Reshaping a nanobody against the BmoB reductase

The starting design is a nanobody that sets all three of its binding loops against BmoB, the reductase subunit of glycine betaine monooxygenase from Chromohalobacter israelensis. Every structure here is computed, and every outcome reflects a model's assessment of the interface, with nothing measured.

Target: MTQNFFNPVTTQTWTNGRHNVRCVKVIQETWDVRTFCFMADQPVLFFFKPGQFVTLELEIDGEAVMRSYTISSSPSVPYSFSITVKRLPDGRVSNWLHENLQVGSELVVHGPVGDFNVIDYPADKVLMLSGGVGVTPLMSMTRWFFDTNANVDLQFVHSARTPRDIIFHRELEHIFSRIPDFRLHIVCERGDESGEPWAGFRGYLAQAMLELMVPDYLEREIFCCGPTPYMKAVKQVLKSNGFDMSHYHEESFGATPADVRADVEELAEQAEAEMEAVDTADMLQVEFSNSGKSIRIMPEETVHAAAAKLGLHIPKACGMGICGTCKVKKLAGEVTMEHNGGITEEDEADGYILSCCSTPKSHVAIEF

Starting nanobody: EVQLVESGGRLVRTGGSLRLSCAASGFTFDYYSMGWFRQAPGKEREVVADISHEGGYTWHADFVKGRFTISRDNAKNTVYLQMNSLKPEDTAVYYCAREDSEYFGEYDHWGQGTQVTVSS

In silico complex, binder last:
């Protein structure tokens, strides 16, 4: 196993698009919430604007499924990225992820995208309001402010059902205890029936409670994410008190801008078309007569790659058509061979090719 | 199977009152926010009110504020819409819907609707 070292000076950053990633860590955050961490197989820097999301491309029960999740990690640690998923009793995607996504799992993601972020709306004084799993984009923003030593006065009000449902509880307490201008307020709708005491605010976020927690809330840039009734209740308080709503920002996947939503749908359509093209279009058969195996490959793929996909081990050293190590005999068909002197005219006349630099022009048969 | 069944729609006179019910089954009701929507003939469906999973947050559209009240009874898996001071413009088919708890702002299941008709 080769350890991949990042060179932060030369490692490429990802851009909005389709990415193959692998799950490298799974963290149990609460009894029903998990964080899944992903890396690429090649070194990549996962920069994004804190608050942005990715869209997972999944196959569930033989069907293609696309689902968006906020990036809960911070781009200040860009060597991986994470999503945080609450398991819903009857949720199709969330249950599938909890049951099937483990360390080593590979999947395709699309992104990063999203207009809900702190980079585009800089402010000296910020208020974050989250309900339930709506904490995830705000956690990305909070981690970013903390890790970059941002000069911001941050108030964070999080609403959870019970104390055991507080996502990222220990980390939030740690972050907010370390910075004098950072203040955390947690509201639990109910106490914990397990007997663990809750000494904080109880009930539902209301104007009077918000005034006690954050007396200057009307002076702040506000980022809000939670269930629709929660966000509407927040907006009602703000509007009733004359808040300038141009300083209010919320995350709702149903309110995703049309161009961002269209881009995600277009990418999903392209991915399905590419999968069908790979499976069905102008593929050419490469038959390995001694093994009795055959495979259909794209015309751009080499005979050596075809053998490898079948578990056949044609020797290869240089891979550039120089050394001749990958020489095999072609029994039938035509190839395009781009060699650099690794094969003689006599060998070509006898039907030999260099498998590492030969691509099929027709169906071919190889003596291997 | 998720099911939402509305009931209680009928003909009432202007100024009258009516209570709609939506019985839910096939899912863990108290994990989901719920909404009431309406659609008048030739018009687009519009949100009337919504309510959080335990009822602590409620919202009502301006055109019904002060007249309609959403509520829920999680023991009975039922969401209600109390409609007072009814007007002819409240005539519509009323739908109960469940908010997708993975995609906030989207409703993933709908009832078949119940007709409310307000006569002048």
């Amino acid at each position: 196993m080769t350890q991949n070292f990042f060179n932060p000076v030369t490692t490429q950053t990802w851009t909005n698009g389709r990415h193959n990633v692998r799950c490298v860590k799974v963290i149990q955050e609460t009894w029903d919430v998990r964080t899944f961490c992903f890396m690429a197989d090649q070194p990549v820097l996962f920069f994004f604007k804190p608050g942005q999301f990715v869209t997972l491309e999944l196959e569930i029960d033989g069907e293609a499924v696309m689902r968006s999740y906020t990036i809960s990690s911070s781009p200040s640690v860009p060597y991986s990225f994470s999503i945080t998923v609450k398991r819903l009793p009857d949720g199709r995607v969330s249950n599938w992820l909890h049951e099937n996504l483990q360390v080593g799992s590979e999947l395709v993601v699309h992104g990063p995208v999203g207009d809900f972020n702190v980079i585009d709306y800089p402010a000296d004084k910020v208020l974050m309001l989250s309900g339930g799993v709506g904490v995830t984009p705000l956690m990305s923003m909070t981690r970013w402010f903390f890790d970059t030593n941002a000069n911001v006065d941050l108030q964070f009000v999080h609403s959870a059902r019970t104390p055991r449902d507080i996502i990222f509880h220990r980390e939030l307490e740690h972050i907010f205890s370390r910075i004098p201008d950072f203040r955390l307020h947690i509201v639990c709708e109910r106490g914990d029936e397990s007997g663990e005491p809750w000494a904080g605010f109880r009930g539902y976020l209301a104007q009077a409670m918000l005034e006690l927690m954050v007396p200057d809330y009307l002076e702040r840039e506000i980022f809000c994410c939670g269930p629709t009734p929660y966000m509407k209740a927040v907006k009602q308080v703000l509007k009733s008190n004359g808040f300038d709503m141009s300083h209010y920002h919320e995350e709702s996947f149903g309110a995703t801008p049309a161009d961002v939503r269209a881009d995600v749908e277009e990418l999903a359509e392209q991915a399905e078309a590419e999968m069908e093209a790979v499976d069905t279009a102008d593929m050419l058969q490469v038959e390995f007569s001694n093994s009795g195996k055959s495979i259909r490959i794209m015309p751009e793929e080499t005979v050596h790659a075809a053998a490898a996909k079948l578990g056949l081990h044609i020797p290869k050293a240089c891979g550039m058509g120089i050394c001749g190590t990958c020489k095999v005999k072609k029994l039938a068909g035509e190839v395009t061979m781009e060699h650099n002197g690794g094969i003689t005219e006599e060998d070509e006349a006898d039907g030999y090719i260099l498998s590492c630099c030969s691509t099929p022009k027709s169906h071919v048969a190889i003596e291997f | 199977e998720v099911q939402l069944v509305e009931s209680g729609g009928r003909l009432v006179r202007t100024g009258g009152s009516l209570r709609l019910s939506c019985a839910a089954s096939g899912f863990t009701f108290d994990y989901y926010s719920m909404g009431w929507f309406r659609q008048a003939p030739g018009k687009e469906r519009e949100v009337v009110a919504d309510i959080s999973h335990e009822g602590g947050y409620t919202w009502h559209a301006d055109f019904v504020k002060g007249r309609f009240t959403i509520s829920r009874d999680n023991a009975k898996n039922t969401v209600y819409l109390q409609m007072n001071s009814l007007k002819p413009e409240d005539t519509a088919v009323y739908y109960c819907a469940r908010e997708d708890s993975e995609y906030f702002g989207e409703y993933d299941h709908w009832g078949q609707g119940t007709q409310v008709t307000v006569s002048s």

Numbering runs sequentially along each chain. The nanobody's first loop, CDR1, rests on the target's Pro89 and Asp90. CDR2 covers target Tyr204 and Pro229 and meets a charged patch of Arg161, Glu189 and Arg190. CDR3 stretches from target Arg67 to the segment between Cys225 and Thr228. Each design below is built on the best so far, the baseline, and compared with it.

The first design puts tryptophan in place of His53 and histidine in place of Tyr103. Predicted affinity is about the same. Trp53 keeps the hydrogen bond to target Glu189 but leans on Pro227 instead of Arg161. His103 holds the target's Ser68 backbone as tyrosine did and adds a hydrogen bond to Arg67. Neither swap is kept.

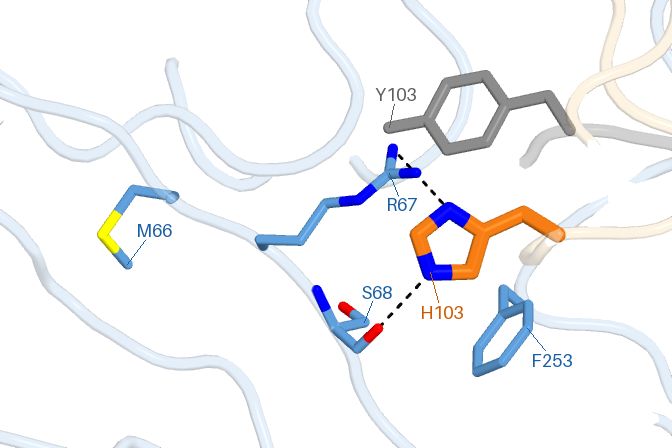
Histidine in place of Tyr103 near target Arg67, Ser68 and Phe253, with the old side chain gray, the new one orange and target residues blue. Each close-up shows one of several predicted models, with close polar atoms joined by dashes; some don't hold up in repeat predictions, and the text doesn't count them.

Glutamine in place of Glu106, in CDR3, leaves predicted affinity essentially unchanged. A salt bridge to target Arg261 gives way to packing and a backbone hydrogen bond at Phe253, apparently an even trade. Glu106 stays.

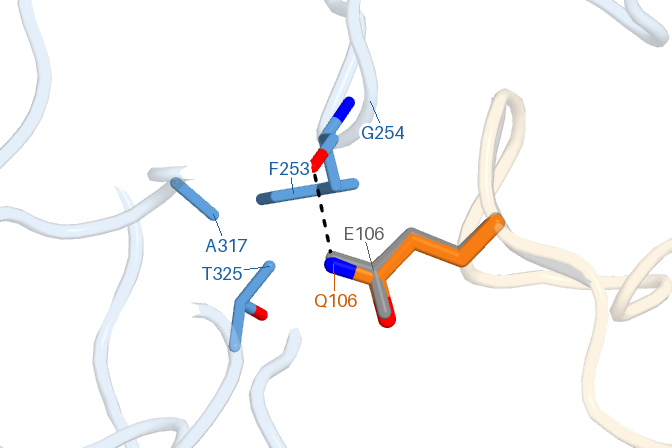
Glutamine in place of Glu106 near target Phe253 and Gly254, with the old binder overlaid on the new pose.

Next come alanine in place of Ser33, serine in place of His53 and threonine in place of Ser101. Predicted affinity falls steeply. Ala33 still rests on target Pro229, but Thr101 only grazes Leu88, and little Ser53 loses histidine's contacts with Arg161 and Glu189. Letting go of that charged patch is a plausible cause, though the swaps cannot be separated. All are dropped.

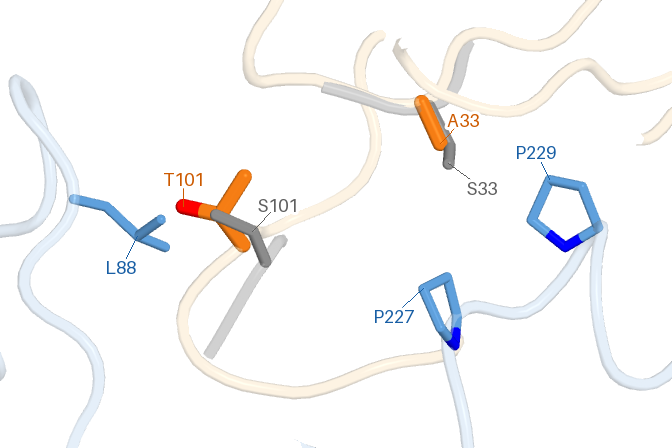
Alanine in place of Ser33 and threonine in place of Ser101, with target Leu88, Pro227 and Pro229.

With serine in place of Gly35, at the end of CDR1, predicted affinity is slightly higher. Neither residue has a lasting contact with the target, so the contacts do not explain the gain. Ser35 joins the baseline.

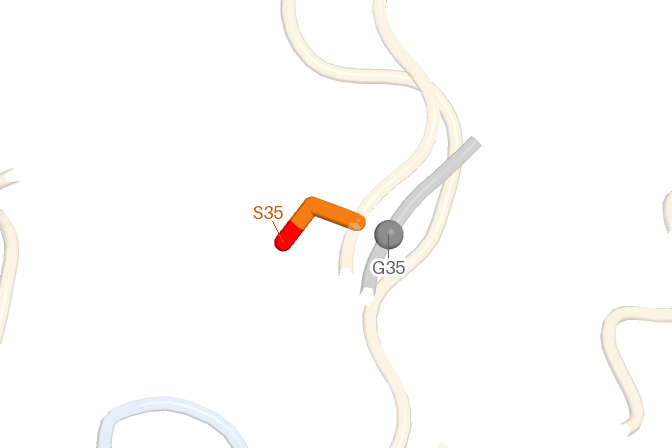
Serine in place of Gly35, with no target residue near enough to draw.

Another design combines tryptophan in place of Tyr31, tryptophan in place of His53 and histidine in place of Tyr103. Predicted affinity holds level. The larger ring at binder position 31 stays on target Pro89 and also reaches the target's own Trp31, while His103 again bonds to Arg67. Perhaps offsetting this, Trp53 lacks the hydrogen bond to target Glu189, and binder Ser101 slips off Leu88. The baseline stands.

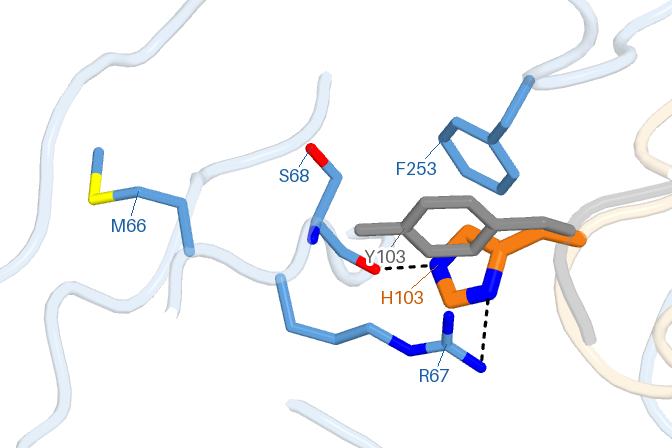
Histidine in place of Tyr103, beside target Met66, Arg67, Ser68 and Phe253.

Aspartate goes in place of His53, and predicted affinity rises slightly. Where histidine lay against target Arg161 and hydrogen-bonded to Glu189, aspartate forms a salt bridge with the arginine. It also brings a negative charge close to that glutamate, which may limit the benefit. Asp53 is carried forward.

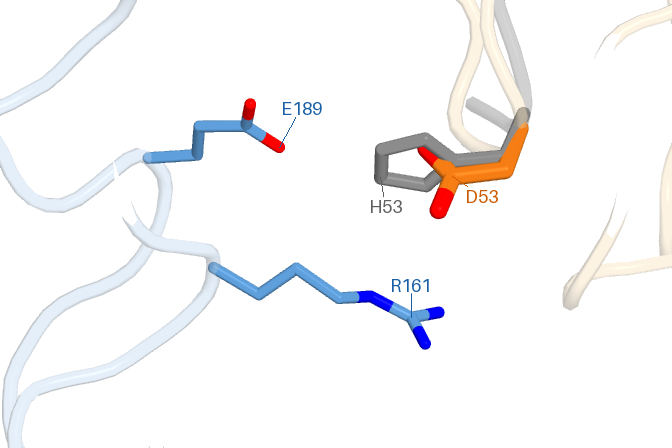
Aspartate in place of His53, with target Arg161 and Glu189.

The next design has glutamine in place of Glu54, glutamate in place of Trp59, threonine in place of Phe104 and asparagine in place of Glu106. Predicted affinity is far lower. Neutral Gln54 gives up the salt bridges to target Arg161 and Arg190, and Thr104 leaves the Cys225 to Pro227 surface that phenylalanine covered, touching Thr228, Ser252 and Phe253 instead. Glu59 still meets target Lys232, while Asn106 has only faint contacts. The whole nanobody shifts, so no single swap can be blamed, and none is kept.

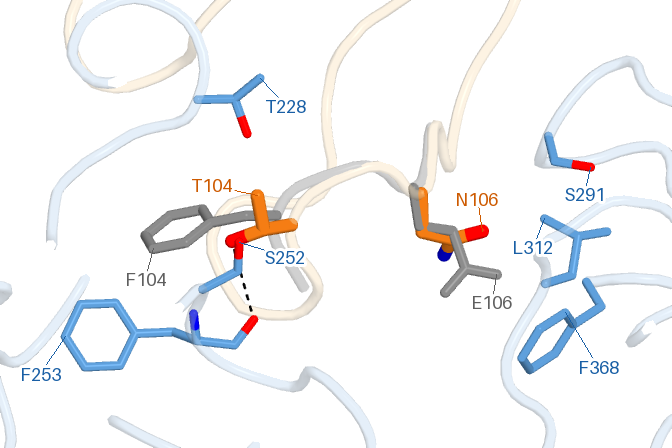
Threonine in place of Phe104 and asparagine in place of Glu106 near target Thr228, Ser252, Phe253 and Ser291, with the old binder overlaid on the new pose.

With tryptophan in place of Asp53, histidine in place of Tyr103 and tyrosine in place of Phe104, predicted affinity barely moves. Trp53 exchanges the salt bridge to target Arg161 for a hydrogen bond to Glu189, and His103 keeps its predecessor's contacts. Tyr104 holds a ring against target Gly226 and Pro227 and hydrogen-bonds to the Val133 backbone, suggesting that this site accepts a similar aromatic. The baseline is unchanged.

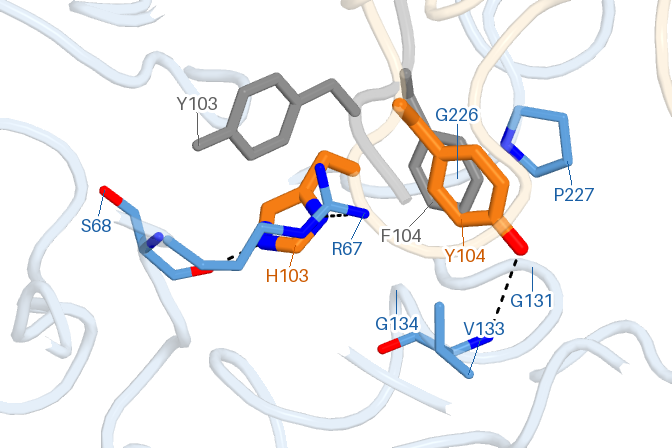
Tyrosine in place of Phe104 and histidine in place of Tyr103, with target Arg67, Ser68, Val133, Gly226 and Pro227.

Arginine in place of Ser52 comes together with tryptophan in place of Asp53 and histidine in place of Tyr103. Predicted affinity falls sharply, and the design is set aside. Its modelled placement is too uncertain for contacts to be read. Ser52 normally sits against target Pro229, and the other swaps have been tolerated before, so a long, charged arginine may simply not fit there.

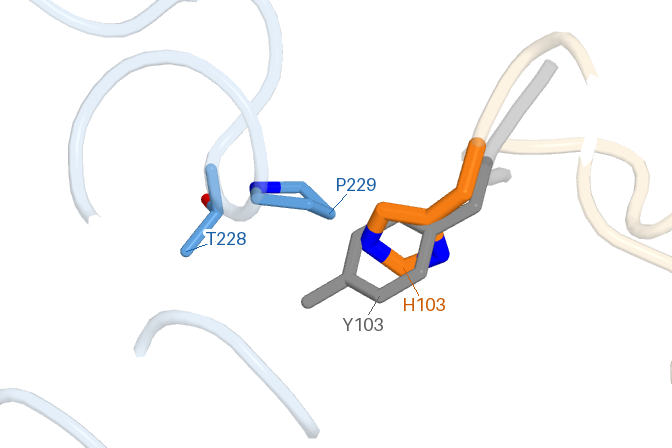
Histidine in place of Tyr103, with target Thr228 and Pro229 and the old binder overlaid on the new pose.

Asparagine in place of Ser52, again with tryptophan in place of Asp53 and histidine in place of Tyr103, gives about the same predicted affinity as the baseline. Asn52 rests on target Pro229 as serine did, and Trp53 touches Arg161, Glu189 and Pro227. Nothing is kept, but this design differs from the previous one only at position 52, which ties that fall to arginine and suggests a need for a compact residue.

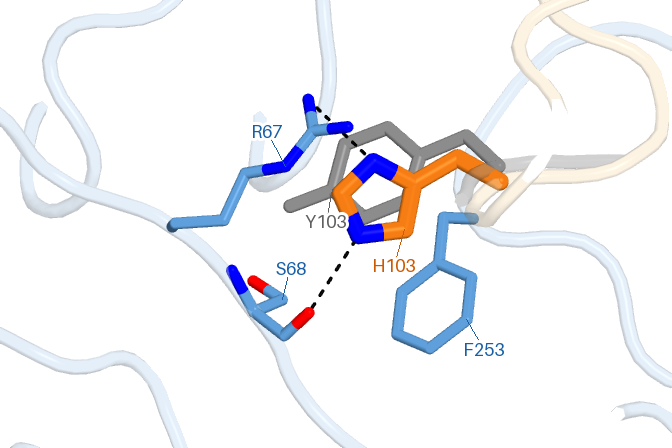
Histidine in place of Tyr103 near target Arg67, Ser68 and Phe253, with the old binder overlaid on the new pose.

A broader design puts threonine in place of Ser33, tryptophan in place of Asp53, aspartate in place of Glu54, serine in place of Gly55 and histidine in place of Tyr103. Predicted affinity rises. Trp53 now lies against target Arg161 and Arg190 while hydrogen-bonding to Glu189, and aromatic rings generally pair well with arginine's flat, charged end. The shorter Asp54 loses target Arg161, keeps the salt bridge to Arg190 and gains a hydrogen bond to Tyr204. Thr33 stays on target Pro229, His103 bonds to Arg67, and Ser55 has no stable partner. The rearranged CDR2 contacts may be responsible, but the gain belongs to the whole set, which enters the baseline.

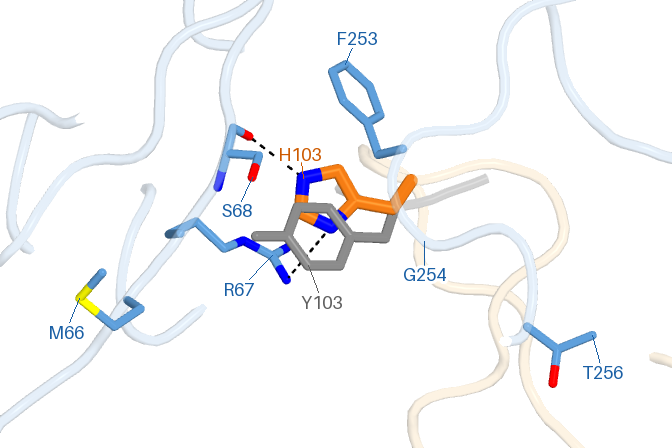
Histidine in place of Tyr103, among target Arg67, Ser68, Phe253 and Gly254.

Serine in place of Thr33 and phenylalanine in place of Tyr107 make no clear difference to predicted affinity. Either small side chain at 33 sits on target Pro229, and position 107 in CDR3 loses only a glancing touch on Thr228. Neither swap is adopted.

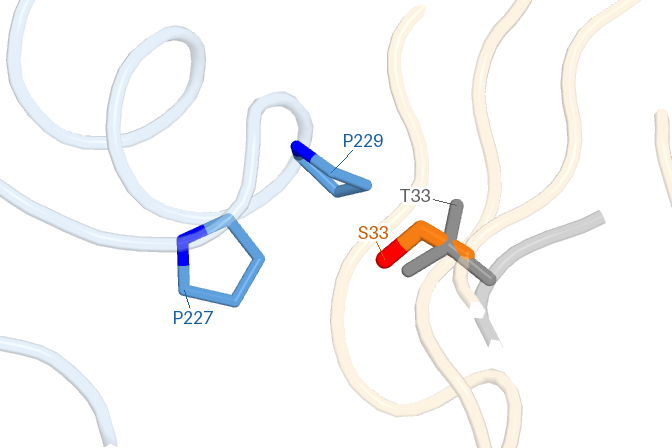
Serine in place of Thr33, with target Pro227 and Pro229.

With arginine in place of Phe27, tyrosine in place of Trp53 and alanine in place of Ser101, predicted affinity is higher. Tyr53 preserves tryptophan's contacts and adds a hydrogen bond to target Arg190, although binder Asp54 loses its salt bridge there. Arg27 gives up phenylalanine's contact with target Asp90, and the binder's neighbouring Thr28 hydrogen-bonds to that aspartate instead. Ala101 offers a nonpolar methyl group to target Leu88, where serine sat. Any of these may contribute, and all three are carried forward.

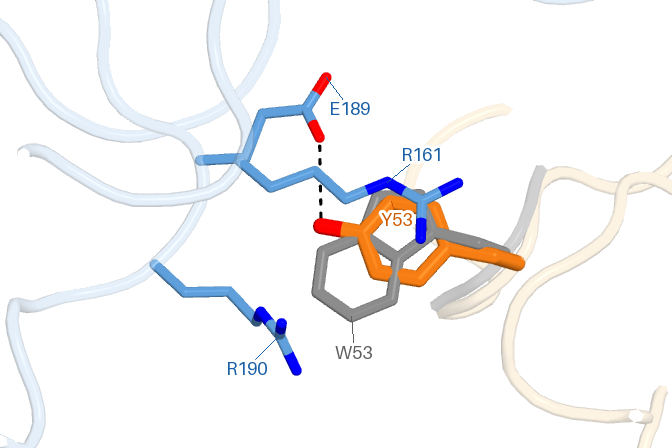
Tyrosine in place of Trp53, with target Arg161, Glu189 and Arg190.

Serine in place of Thr33 returns, now with valine in place of Thr58, and predicted affinity stays level. Ser33 keeps the contact with target Pro229, and CDR2 position 58 has no steady partner before or after. The baseline keeps both threonines.

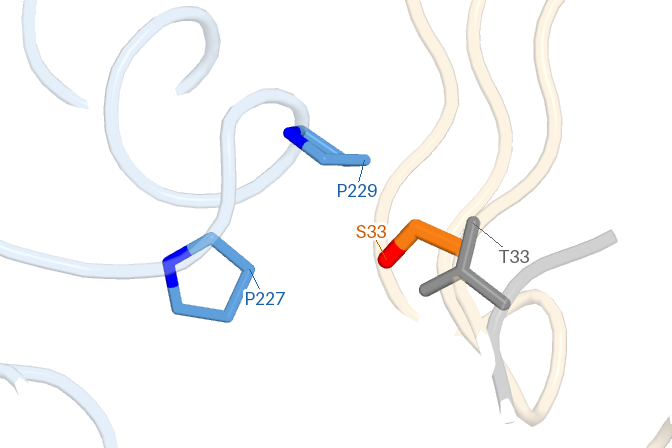
Serine in place of Thr33, next to target Pro227 and Pro229.

When methionine goes in place of Asp54, predicted affinity falls. The swap removes a negative charge near target Glu189, but also the hydrogen bond and packing with Tyr204, as methionine settles against Gly131, Ala160 and Pro227. Binder Thr28 loses its hold on target Asp90 too. The new packing seems not to repay those polar contacts, and Asp54 stays.

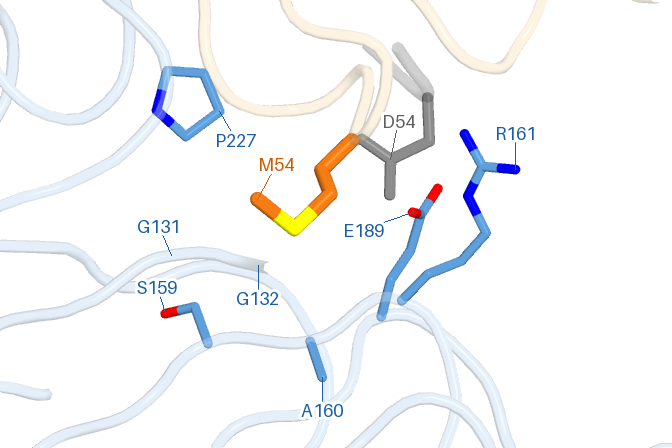
Methionine in place of Asp54 near target Gly131, Ala160, Glu189 and Pro227, with the old binder overlaid on the new pose.

Valine in place of Ile51 and methionine in place of Phe104 give a much lower predicted affinity. Position 51 hardly meets the target in either form. Met104 keeps target Gly226 and Pro227 but trades Val133 and Cys225 for Ser252 and Phe253. The nanobody shifts, and its Tyr31 loses target Lys86, Leu88 and Arg161. A flexible chain may anchor CDR3 less well than a ring, though an effect of Val51 within the fold cannot be excluded. Both swaps are dropped.

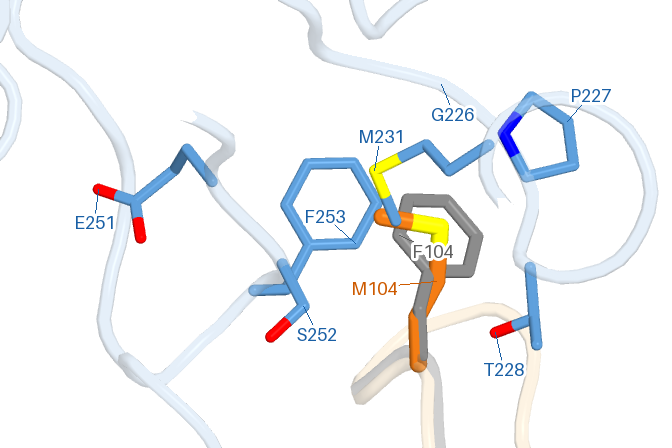
Methionine in place of Phe104 near target Gly226, Pro227, Ser252 and Phe253, with the old binder overlaid on the new pose.

The best design overall is the one that introduces Arg27, Tyr53 and Ala101, on top of the inherited Thr33, Ser35, Asp54, Ser55 and His103. Its predicted affinity is far higher than the starting design's, and its interface is modelled with confidence.

Final nanobody: EVQLVESGGRLVRTGGSLRLSCAASGRTFDYYTMSWFRQAPGKEREVVADISYDSGYTWHADFVKGRFTISRDNAKNTVYLQMNSLKPEDTAVYYCAREDAEHFGEYDHWGQGTQVTVSS

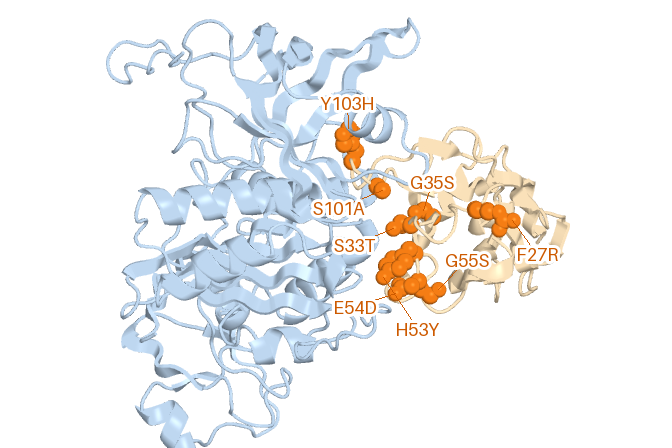
The whole final complex, with the target pale blue, the binder pale orange and side chains that differ from the start as orange spheres.

Against this target, the predictions favor a binder with a hydrogen-bonding aromatic at position 53 to span the target's Arg161, Glu189 and Arg190, beside an aspartate at 54 that reaches Tyr204. They favor an aromatic ring at 104 against target Gly226 and Pro227, compact residues at 33 and 52 around Pro229, and a small one at 101 by Leu88. Position 103 appears to accept tyrosine or histidine.

The modelled interface also rests on binder residues that no design varies: Tyr32 and Arg98 on target Asp90, Asp100 and Glu102 on Arg67, Asp50 on Lys232, Glu99 on Thr228, and Tyr57 against Tyr204 and Pro229. The predictions argue against arginine at 52 and methionine at 54. With less certainty, because those swaps come in groups, they also argue against shrinking 53 to serine or removing the ring at 104.